Engineer: The starting design is an antibody Fv against the restriction-modification system control element Bcll, from Pseudomonadota.

The target sequence is MKEAQSTESIPEIRLRFAQNLRTLRRLKNISQEELAFSAGISRVYLSDVERGNRAVTIDVMGKLAVGLDVDLVVLLDKNPLQHLA

The starting chains are VH: EVQLVQSGPEVKKPGASIKVSCRASGYTFTSRFITWVRQAPGQGLEWMGWINVGSDNTNSAQKFQGRVTMTTDTSTSTAYMEVRSLRSDDTAVYYCARNFFRSVSLKLRAYWGQGTLVTVSS VL: DIVMTQSPLSLPVTLGQPASISCRSSRGVEDSDGFSFLNWFQQRPGQSPRRLIHNAANRDSGVPDRFSGSGSRTDFTLKISRVEAEDVGVYYCMQNRSEPRTFGQGTKVEIK

Predicted structure:
């Protein structure tokens, strides 16, 4: 069964998390491989997360926030760079 | 002032081990990655590995796996790198490095320790 | 491992003149969106390394604007628009796209 037609089912919050994660990771000069390994996940899994193709658990989101040295709330915020201080 | 201060130079015999320390002082760094690099006399830079503070996950170049251990002590803001079974070709200056990201300006800067000369001679 | 190859390995320069250093990687050092994980370091005589450029073209904080980086995929360049005496030292490229991180052999810049 091909119920992977999830384009209309991708939640806005998932896309926001994905975009914030990728933006902050790049600004801090951290590669996908480095962040994924620090978070105990595969690089392929992280790549899927950053494209919005994975629903992640709160525990995985927490590990990624630790890897980037930000509070998780920053990764979920509409304006993440305004809350870095 | 932000600084990484490393332990002093050491002379070791082959087969011994060395534990180099790297203490952060000043403002808290904004990167959890602490990187170790070495430089043999007259040679270029060689990446050894990193440790992520908080998760304590590490990664190292394959040539060092099995004889290099990286740890941290968050209560003293100190990272450690231990090399076991030292050989003469481990003679080098060992550096620690860490990033600082300034969120207001979105600017990144790397800080390096002063280096620790480890001489391995019989 | 990604091999980083610099040229030239020795670069005598005249004060006030431009200088250019090439770095080539054996594989692409970009992520899927074309964002490069290529860095440039300077090591002055007797000093620790200092990063000048991250992400191919972004200057680190405190680095003079006479230093610029460019390039993509496998071919990268560091330029010094007007060489000053304090620019003497060895310059290294480094990729952090893939583990292990790897450095180029270094380019020694000297005033002639």
């Amino acid at each position: 069964m091909k119920e992977a037609q999830s384009t209309e089912s991708i939640p806005e919050i998932r896309l926001r998390f994905a975009q914030n994660l990728r933006t902050l990771r790049r600004l801090k000069n951290i590669s996908q491989e480095e962040l994924a390994f620090s978070a105990g996940i595969s690089r392929v899994y992280l790549s899927d997360v950053e494209r919005g193709n994975r629903a992640v658990t709160i525990d995985v989101m927490g590990k990624l926030a630790v890897g980037l040295d930000v509070d998780l709330v920053v990764l979920l915020d509409k304006n993440p760079l305004q809350h870095l201080a | 002032e932000v600084q990484l201060v490393q332990s002093g130079p050491e002379v070791k015999k082959p087969g011994a081990s060395i534990k180099v320390s790297c203490r952060a002082s000043g403002y808290t760094f904004t990167s959890r990655f602490i990187t170790w690099v070495r430089q043999a006399p007259g040679q270029g830079l060689e990446w050894m590995g990193w440790i992520n503070v908080g998760s304590d996950n590490t990664n190292s170049a394959q040539k060092f796996q099995g004889r290099v251990t990286m740890t941290t002590d968050t209560s003293t803001s100190t990272a450690y790198m231990e090399v076991r079974s030292l050989r003469s070709d481990d003679t080098a200056v060992y550096y620690c490095a860490r990033n600082f990201f300034r969120s207001v300006s979105l600017k990144l800067r790397a800080y390096w320790g002063q280096g620790t000369l480890v001489t391995v001679s019989s | 491992d990604i091999v980083m190859t610099q040229s030239p390995l020795s670069l005598p320069v005249t004060l006030g003149q431009p200088a250019s250093i090439s770095c080539r990687s054996s594989r692409g050092v970009e992520d899927s969106d074309g964002f490069s994980f290529l860095n440039w370091f300077q090591q002055r005589p007797g000093q620790s390394p200092r990063r000048l450029i991250h992400n191919a073209a972004n200057r680190d904080s405190g680095v003079p604007d006479r230093f610029s980086g460019s390039g993509s995929r496998t071919d990268f360049t560091l330029k010094i628009s007007r060489v000053e005496a304090e620019d003497v030292g060895v310059y290294y490229c480094m990729q952090n796209r893939s583990e292990p991180r790897t450095f180029g052999q270094g380019t020694k810049v000297e005033i002639k």

How does it sit?

Analyst: Every structure and binding effect here is predicted by computation, not measured. Numbering runs sequentially along each chain. Aspartates in light CDR1 pair with target Arg22, Arg25 and Arg26, while light CDR3 meets target Glu33 and Glu34. Heavy CDR1 and CDR2 cover target Phe37 and Ser38, and heavy CDR3 lies against target Leu27, Lys28, Leu81 and Leu84.

Engineer: What do heavy Phe33Ile, light Ser98Lys and light Arg101Asn do together?

Analyst: Phe33 packs against target Ile30, Glu34 and Ser38, Ser98 grazes target Glu33, and Arg101 forms a salt bridge with target Glu34. The design ranks far worse, with no reliable pose. Losing both a ring and a charge around Glu34 may explain it.

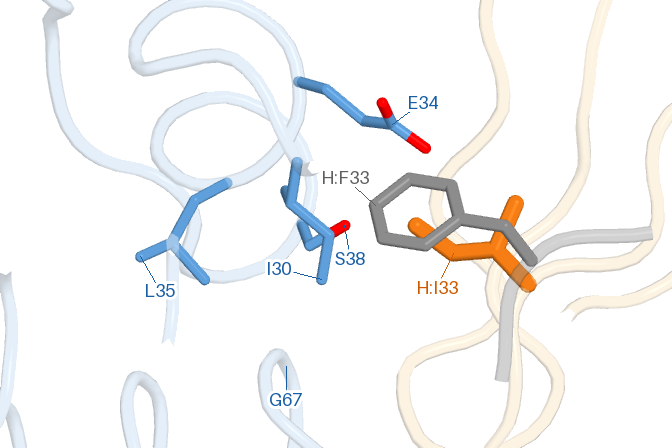
Heavy Phe33Ile near target Ile30, Glu34 and Ser38, with the old side chain gray, the new one orange and target residues blue. Throughout, dashed lines are the polar contacts of just the one model drawn; some don't hold up in repeat predictions, and the text doesn't count them.

Engineer: And heavy Thr30Tyr and Arg32Pro with light Asn96Ser?

Analyst: Thr30's backbone hydrogen-bonds to target Lys28, Arg32 pairs with target Asp69, and Asn96 bonds to target Asn29, Ser31 and Glu34. Computed binding drops sharply, and the placement is uncertain. Proline may distort the loop, or serine may be too short to replace asparagine.

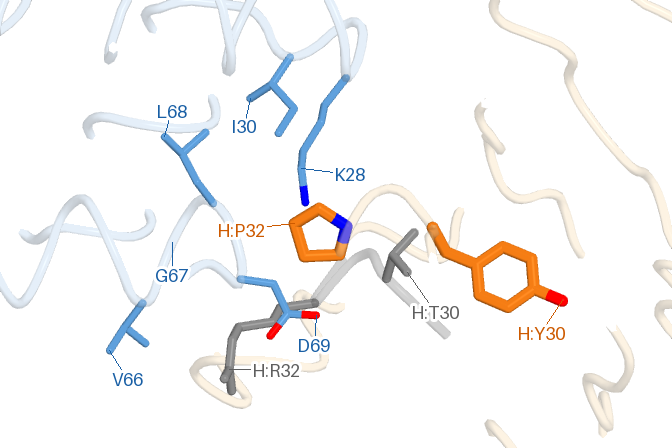
Heavy Arg32Pro and Thr30Tyr near target Lys28, Val66 and Asp69.

Engineer: What about heavy Arg32His, Asn57Val and Phe101Ser?

Analyst: Arg32 touches target Val66 as well as Asp69, Asn57 bonds to the backbone of target Phe37 and Ser38, and Phe101 rests on target Leu27 and Lys28. This is predicted to be very damaging. No clear pose emerges, possibly because serine gives up Phe101's broad hydrophobic surface.

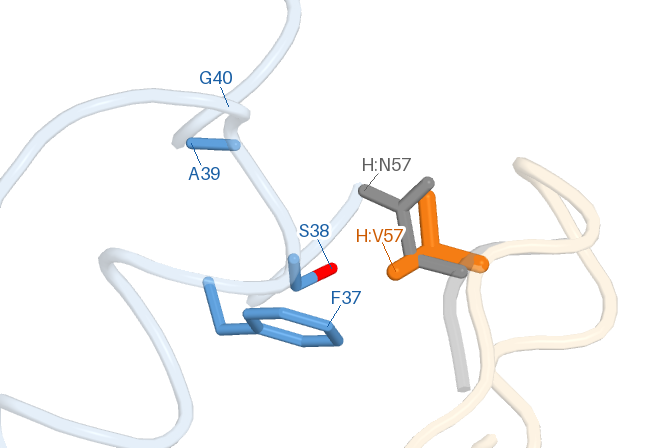
Heavy Asn57Val beside target Phe37 and Ser38.

Engineer: How do light Phe35Ile and Arg101His fare?

Analyst: Phe35 lies against target Arg26, and Arg101 pairs with target Glu34. The pair is expected to hurt badly, leaving no dependable pose. Isoleucine lacks a flat face for an arginine to rest on, and histidine is short and mostly neutral, so either could be responsible.

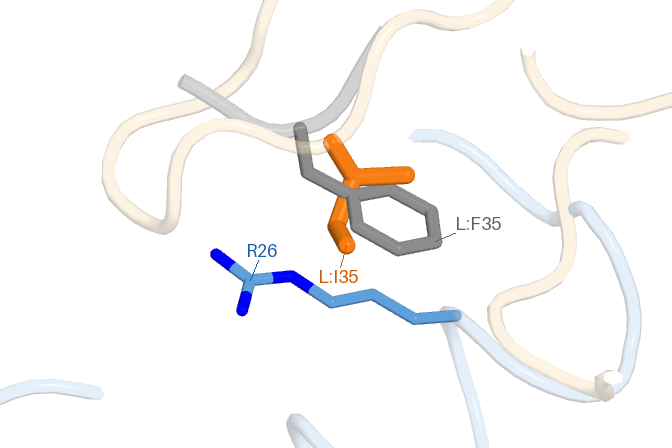
Light Phe35Ile beside target Arg26, overlaid on the earlier pose.

Engineer: What happens with light Asp31Glu and Asp33Tyr?

Analyst: Asp31 forms salt bridges with target Arg25 and Arg26, and Asp33 with target Arg22 and Arg26. The design is predicted to bind much worse and cannot be placed reliably. Glutamate keeps the charge with a longer reach, but tyrosine removes it, which probably suits this positive patch poorly.

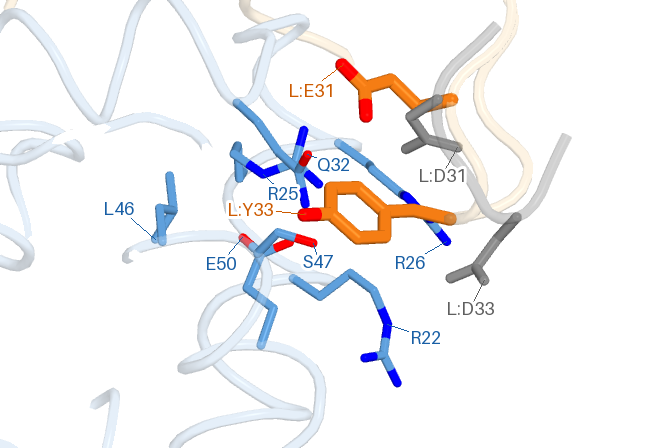
Light Asp31Glu and Asp33Tyr by target Arg22, Arg25 and Arg26, overlaid on the earlier pose.

Engineer: And heavy Thr30Gly and Phe33Met with light Asn96Tyr?

Analyst: Thr30 bonds to target Lys28, while Phe33 and Asn96 both meet target Glu34 and its neighbors. This ranks far worse than the start, and its position is unresolved. Tyrosine may crowd Asn96's polar site, though the other mutations could contribute.

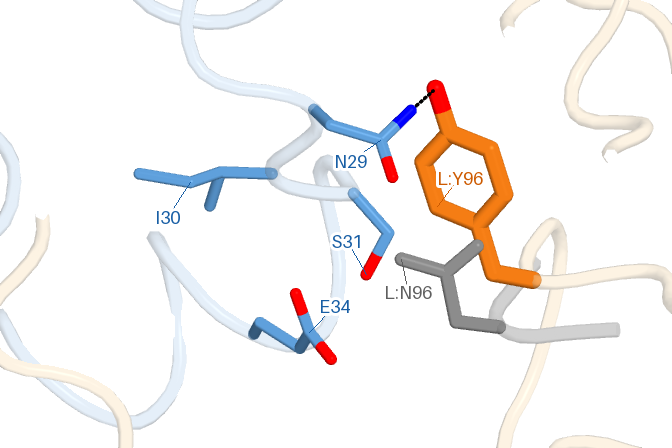
Light Asn96Tyr near target Asn29, Ser31 and Glu34.

Engineer: What about heavy Leu106Met with light Asn39His?

Analyst: Leu106 touches target Leu81, and Asn39 hydrogen-bonds to target Asn29. Computed binding falls steeply, with no trustworthy pose. Methionine stays hydrophobic, so a poor fit of histidine's ring beside Asn29 is plausible but unproven.

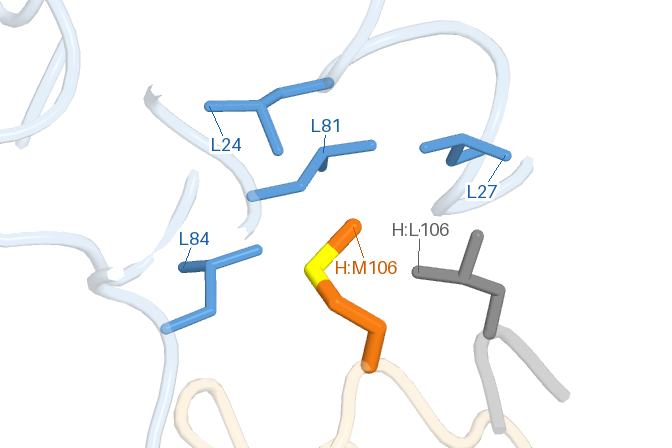
Heavy Leu106Met near target Leu81 and Leu84, overlaid on the earlier pose.

Engineer: How about heavy Phe33Tyr and Asn52Leu with light Arg101Tyr?

Analyst: Phe33 and Asn52 both touch target Ser38, and Arg101 pairs with target Glu34. The combination is predicted to be severely damaging, and no convincing pose forms. As with asparagine and histidine at light 101, the lost positive charge is a suspect.

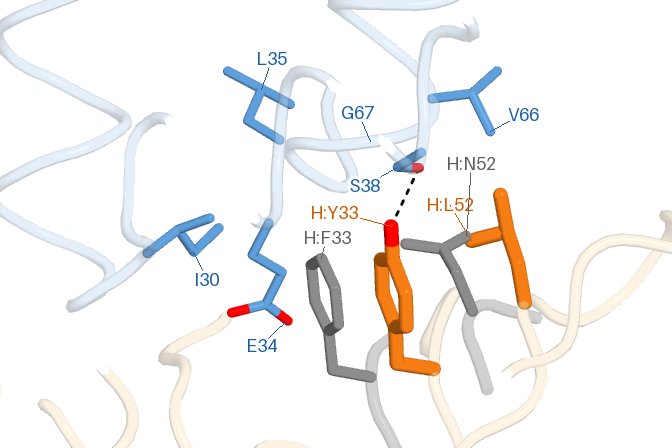
Heavy Phe33Tyr and Asn52Leu near target Glu34, Ser38 and Gly67.

Engineer: What do light Ser32Asp and Arg101Lys do?

Analyst: Ser32 has no lasting contact, and Arg101 has its bridge to target Glu34. The design ranks better and becomes the best design so far. Asp32 forms salt bridges with target Arg43 and Arg51 and hydrogen bonds with target Gln32 and Ser47. Lys101 keeps the Glu34 bridge, though light Asn96 trades its bond there for another to target Asn29. The added acid likely drives the gain, but it is not tested alone.

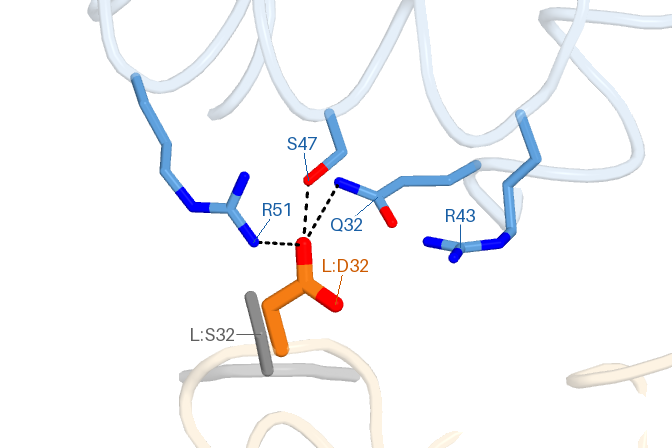
Light Ser32Asp among target Gln32, Arg43, Ser47 and Arg51.

Engineer: Building on that, what about heavy Leu108Tyr and light Asp33Asn?

Analyst: Leu108 packs against target Lys28 and Asn29, and Asp33 pairs with target Arg22 and Arg26. These mutations are expected to hurt greatly, and the pose becomes uncertain. Asparagine keeps aspartate's shape without its charge, which suggests the charge matters, although tyrosine's bulk could also interfere.

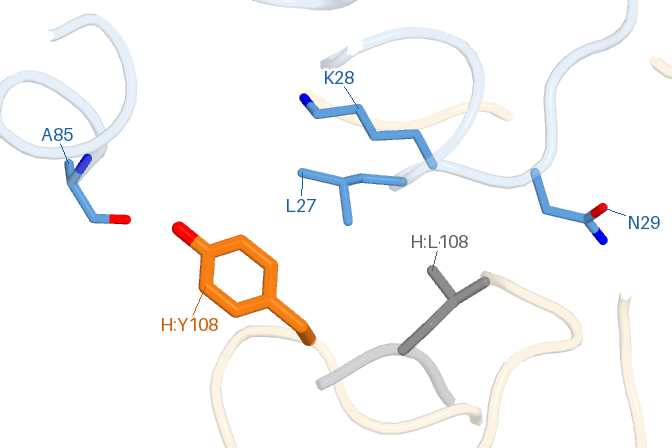
Heavy Leu108Tyr near target Lys28 and Asn29, overlaid on the earlier pose.

Engineer: And heavy Arg32His and Asn52Leu with light Arg97Val?

Analyst: Arg32 engages target Val66 and Asp69, Asn52 brushes target Ser38 and Gly67, and Arg97 sits near the like-charged target Arg43. Computed binding goes up, making this the best design so far. The new side chains make only glancing contacts. Heavy Ser31 now packs against target Asp69, but the salt bridge there is gone, as is heavy Thr30's bond to target Lys28. Relief of repulsion at Arg43 may outweigh those losses.

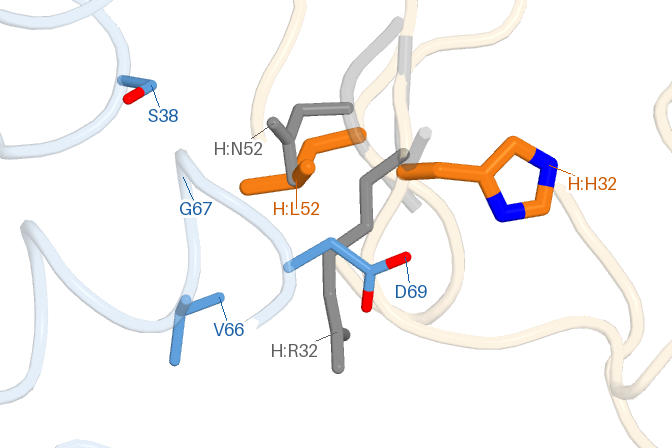
Heavy Arg32His and Asn52Leu near target Ser38, Val66 and Asp69.

Engineer: From there, how do heavy Phe33Trp and light Ser98Thr fare?

Analyst: Phe33 now rests on target Glu34 and Ser38, and Ser98 skims target Glu33. The pair is predicted to be tolerated, with no real change, and is not kept. Trp33 also reaches target Ile30 and bonds to the backbone of target Gly67, while Thr98 bonds to Glu33. There seems to be room for a larger ring, but the added contacts bring no clear gain.

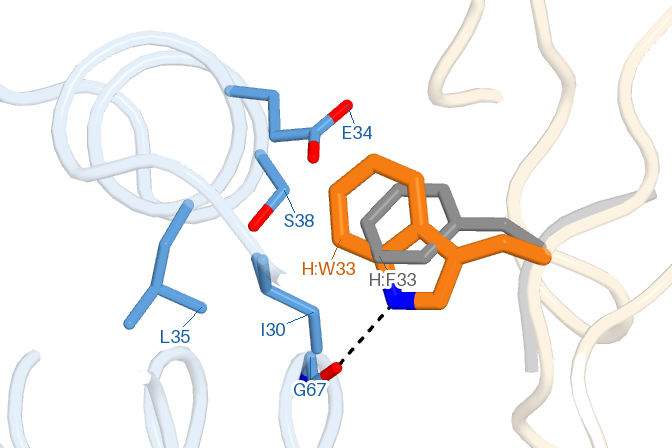
Heavy Phe33Trp near target Ile30, Glu34, Ser38 and Gly67.

Engineer: What about light Asp33Tyr with Phe37Tyr?

Analyst: Asp33 pairs with target Arg22, and light Phe37 packs against target Asn29, Ile30 and Ser31. This ranks far worse than the best design so far and has no settled pose. Removing Asp33's charge is again a likely cause, though the added hydroxyl at light 37 might clash.

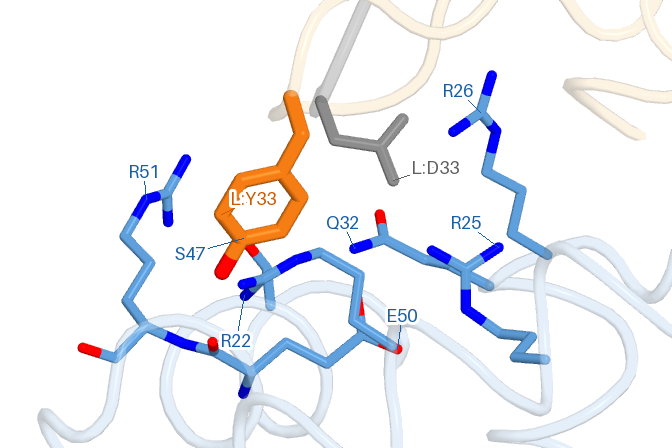
Light Asp33Tyr near target Arg22, Arg25 and Arg26.

Engineer: And heavy Phe33Tyr and Asn57Val with light Asn58Ser?

Analyst: Phe33 touches target Glu34 and Ser38, Asn57 bonds to the backbone of Ser38, and Asn58 makes no steady contact. The design is predicted to bind better and takes over as the best design so far. Tyr33 keeps the packing and hydrogen-bonds to target Ser38 and the backbone of target Gly67. Val57 packs against target Phe37, Ser58 stays clear, and light Asn55 gains a bond to target Asn29. Tyrosine's hydroxyl and valine's hydrophobic contact may both contribute. Each appeared in a poorly ranked design, so the accompanying mutations seem to matter.

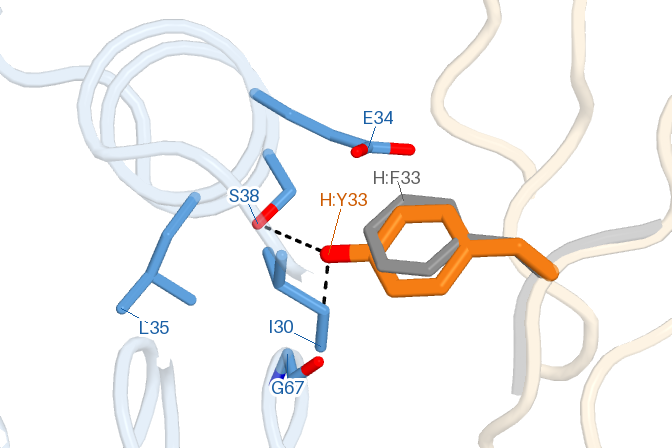
Heavy Phe33Tyr near target Glu34, Ser38 and Gly67.

Engineer: On that design, what do heavy His32Gly and Phe100Asn with light Val29Ala do?

Analyst: None of the old residues touches the target consistently. Computed binding is essentially unchanged, so they are not carried forward. Gly32 grazes target Asp69, and Ala29 stays clear. Asn100 bonds to the backbone of target Lys28 and heavy Arg98 pairs with Asp69, but heavy Phe101 loses its packing on target Leu27 and Lys28. The gains and losses may cancel.

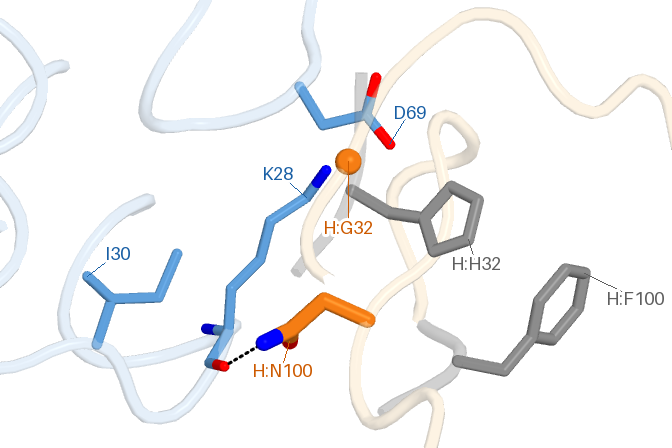
Heavy Phe100Asn and His32Gly near target Lys28 and Asp69.

Engineer: How about heavy Arg102Leu with light Glu99His?

Analyst: Arg102 has no stable contact. Glu99 bonds to target Glu33 through its backbone, with its charge close to target Glu33 and Glu34. The design ranks about the same and is not adopted. Leu102 makes no steady contact either. His99 keeps the backbone bond and packs against Glu34, while heavy Tyr33 loses its contact there. Removing this repulsion apparently offers little.

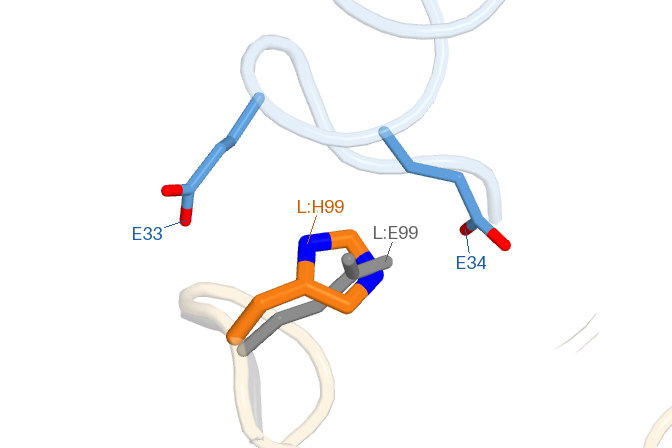
Light Glu99His beside target Glu33 and Glu34.

Engineer: Which design is best overall, and what does this target want?

Analyst: It carries heavy Arg32His, Phe33Tyr, Asn52Leu and Asn57Val, plus light Ser32Asp, Asn58Ser, Arg97Val and Arg101Lys. It ranks far better than the start, with a confidently predicted interface.

Its chains are VH: EVQLVQSGPEVKKPGASIKVSCRASGYTFTSHYITWVRQAPGQGLEWMGWILVGSDVTNSAQKFQGRVTMTTDTSTSTAYMEVRSLRSDDTAVYYCARNFFRSVSLKLRAYWGQGTLVTVSS VL: DIVMTQSPLSLPVTLGQPASISCRSSRGVEDDDGFSFLNWFQQRPGQSPRRLIHNAASRDSGVPDRFSGSGSRTDFTLKISRVEAEDVGVYYCMQNVSEPKTFGQGTKVEIK

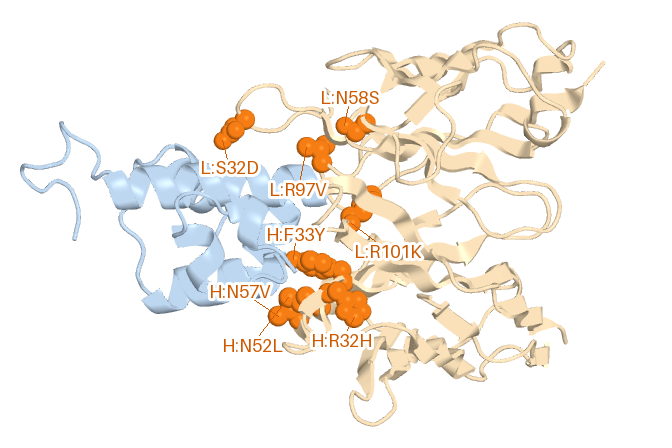
The final complex, with the target pale blue, the binder pale orange and side chains that differ from the start as orange spheres.

Analyst: No mutation is tested alone, so individual roles remain inferences. The predictions favor aspartates at light 31, 32 and 33, facing target Arg22, Arg25, Arg26 and Arg51, and a long positive side chain at light 101 for target Glu34. They favor an aromatic ring at heavy 33, with tyrosine bonding to target Ser38 and Gly67, and asparagines at light 39, 55 and 96 around target Asn29.

For packing, the favored design keeps phenylalanines at light 35 and 37 against target Arg26 and Ile30. It sets heavy Trp50 and Val57 on target Phe37, and heavy Phe101, Leu106 and Leu108 along target Leu27, Lys28 and Leu81. The predictions argue against neutralizing light 33 or 101, removing those phenylalanine rings, crowding the asparagine sites, or placing a positive charge at light 97 near target Arg43.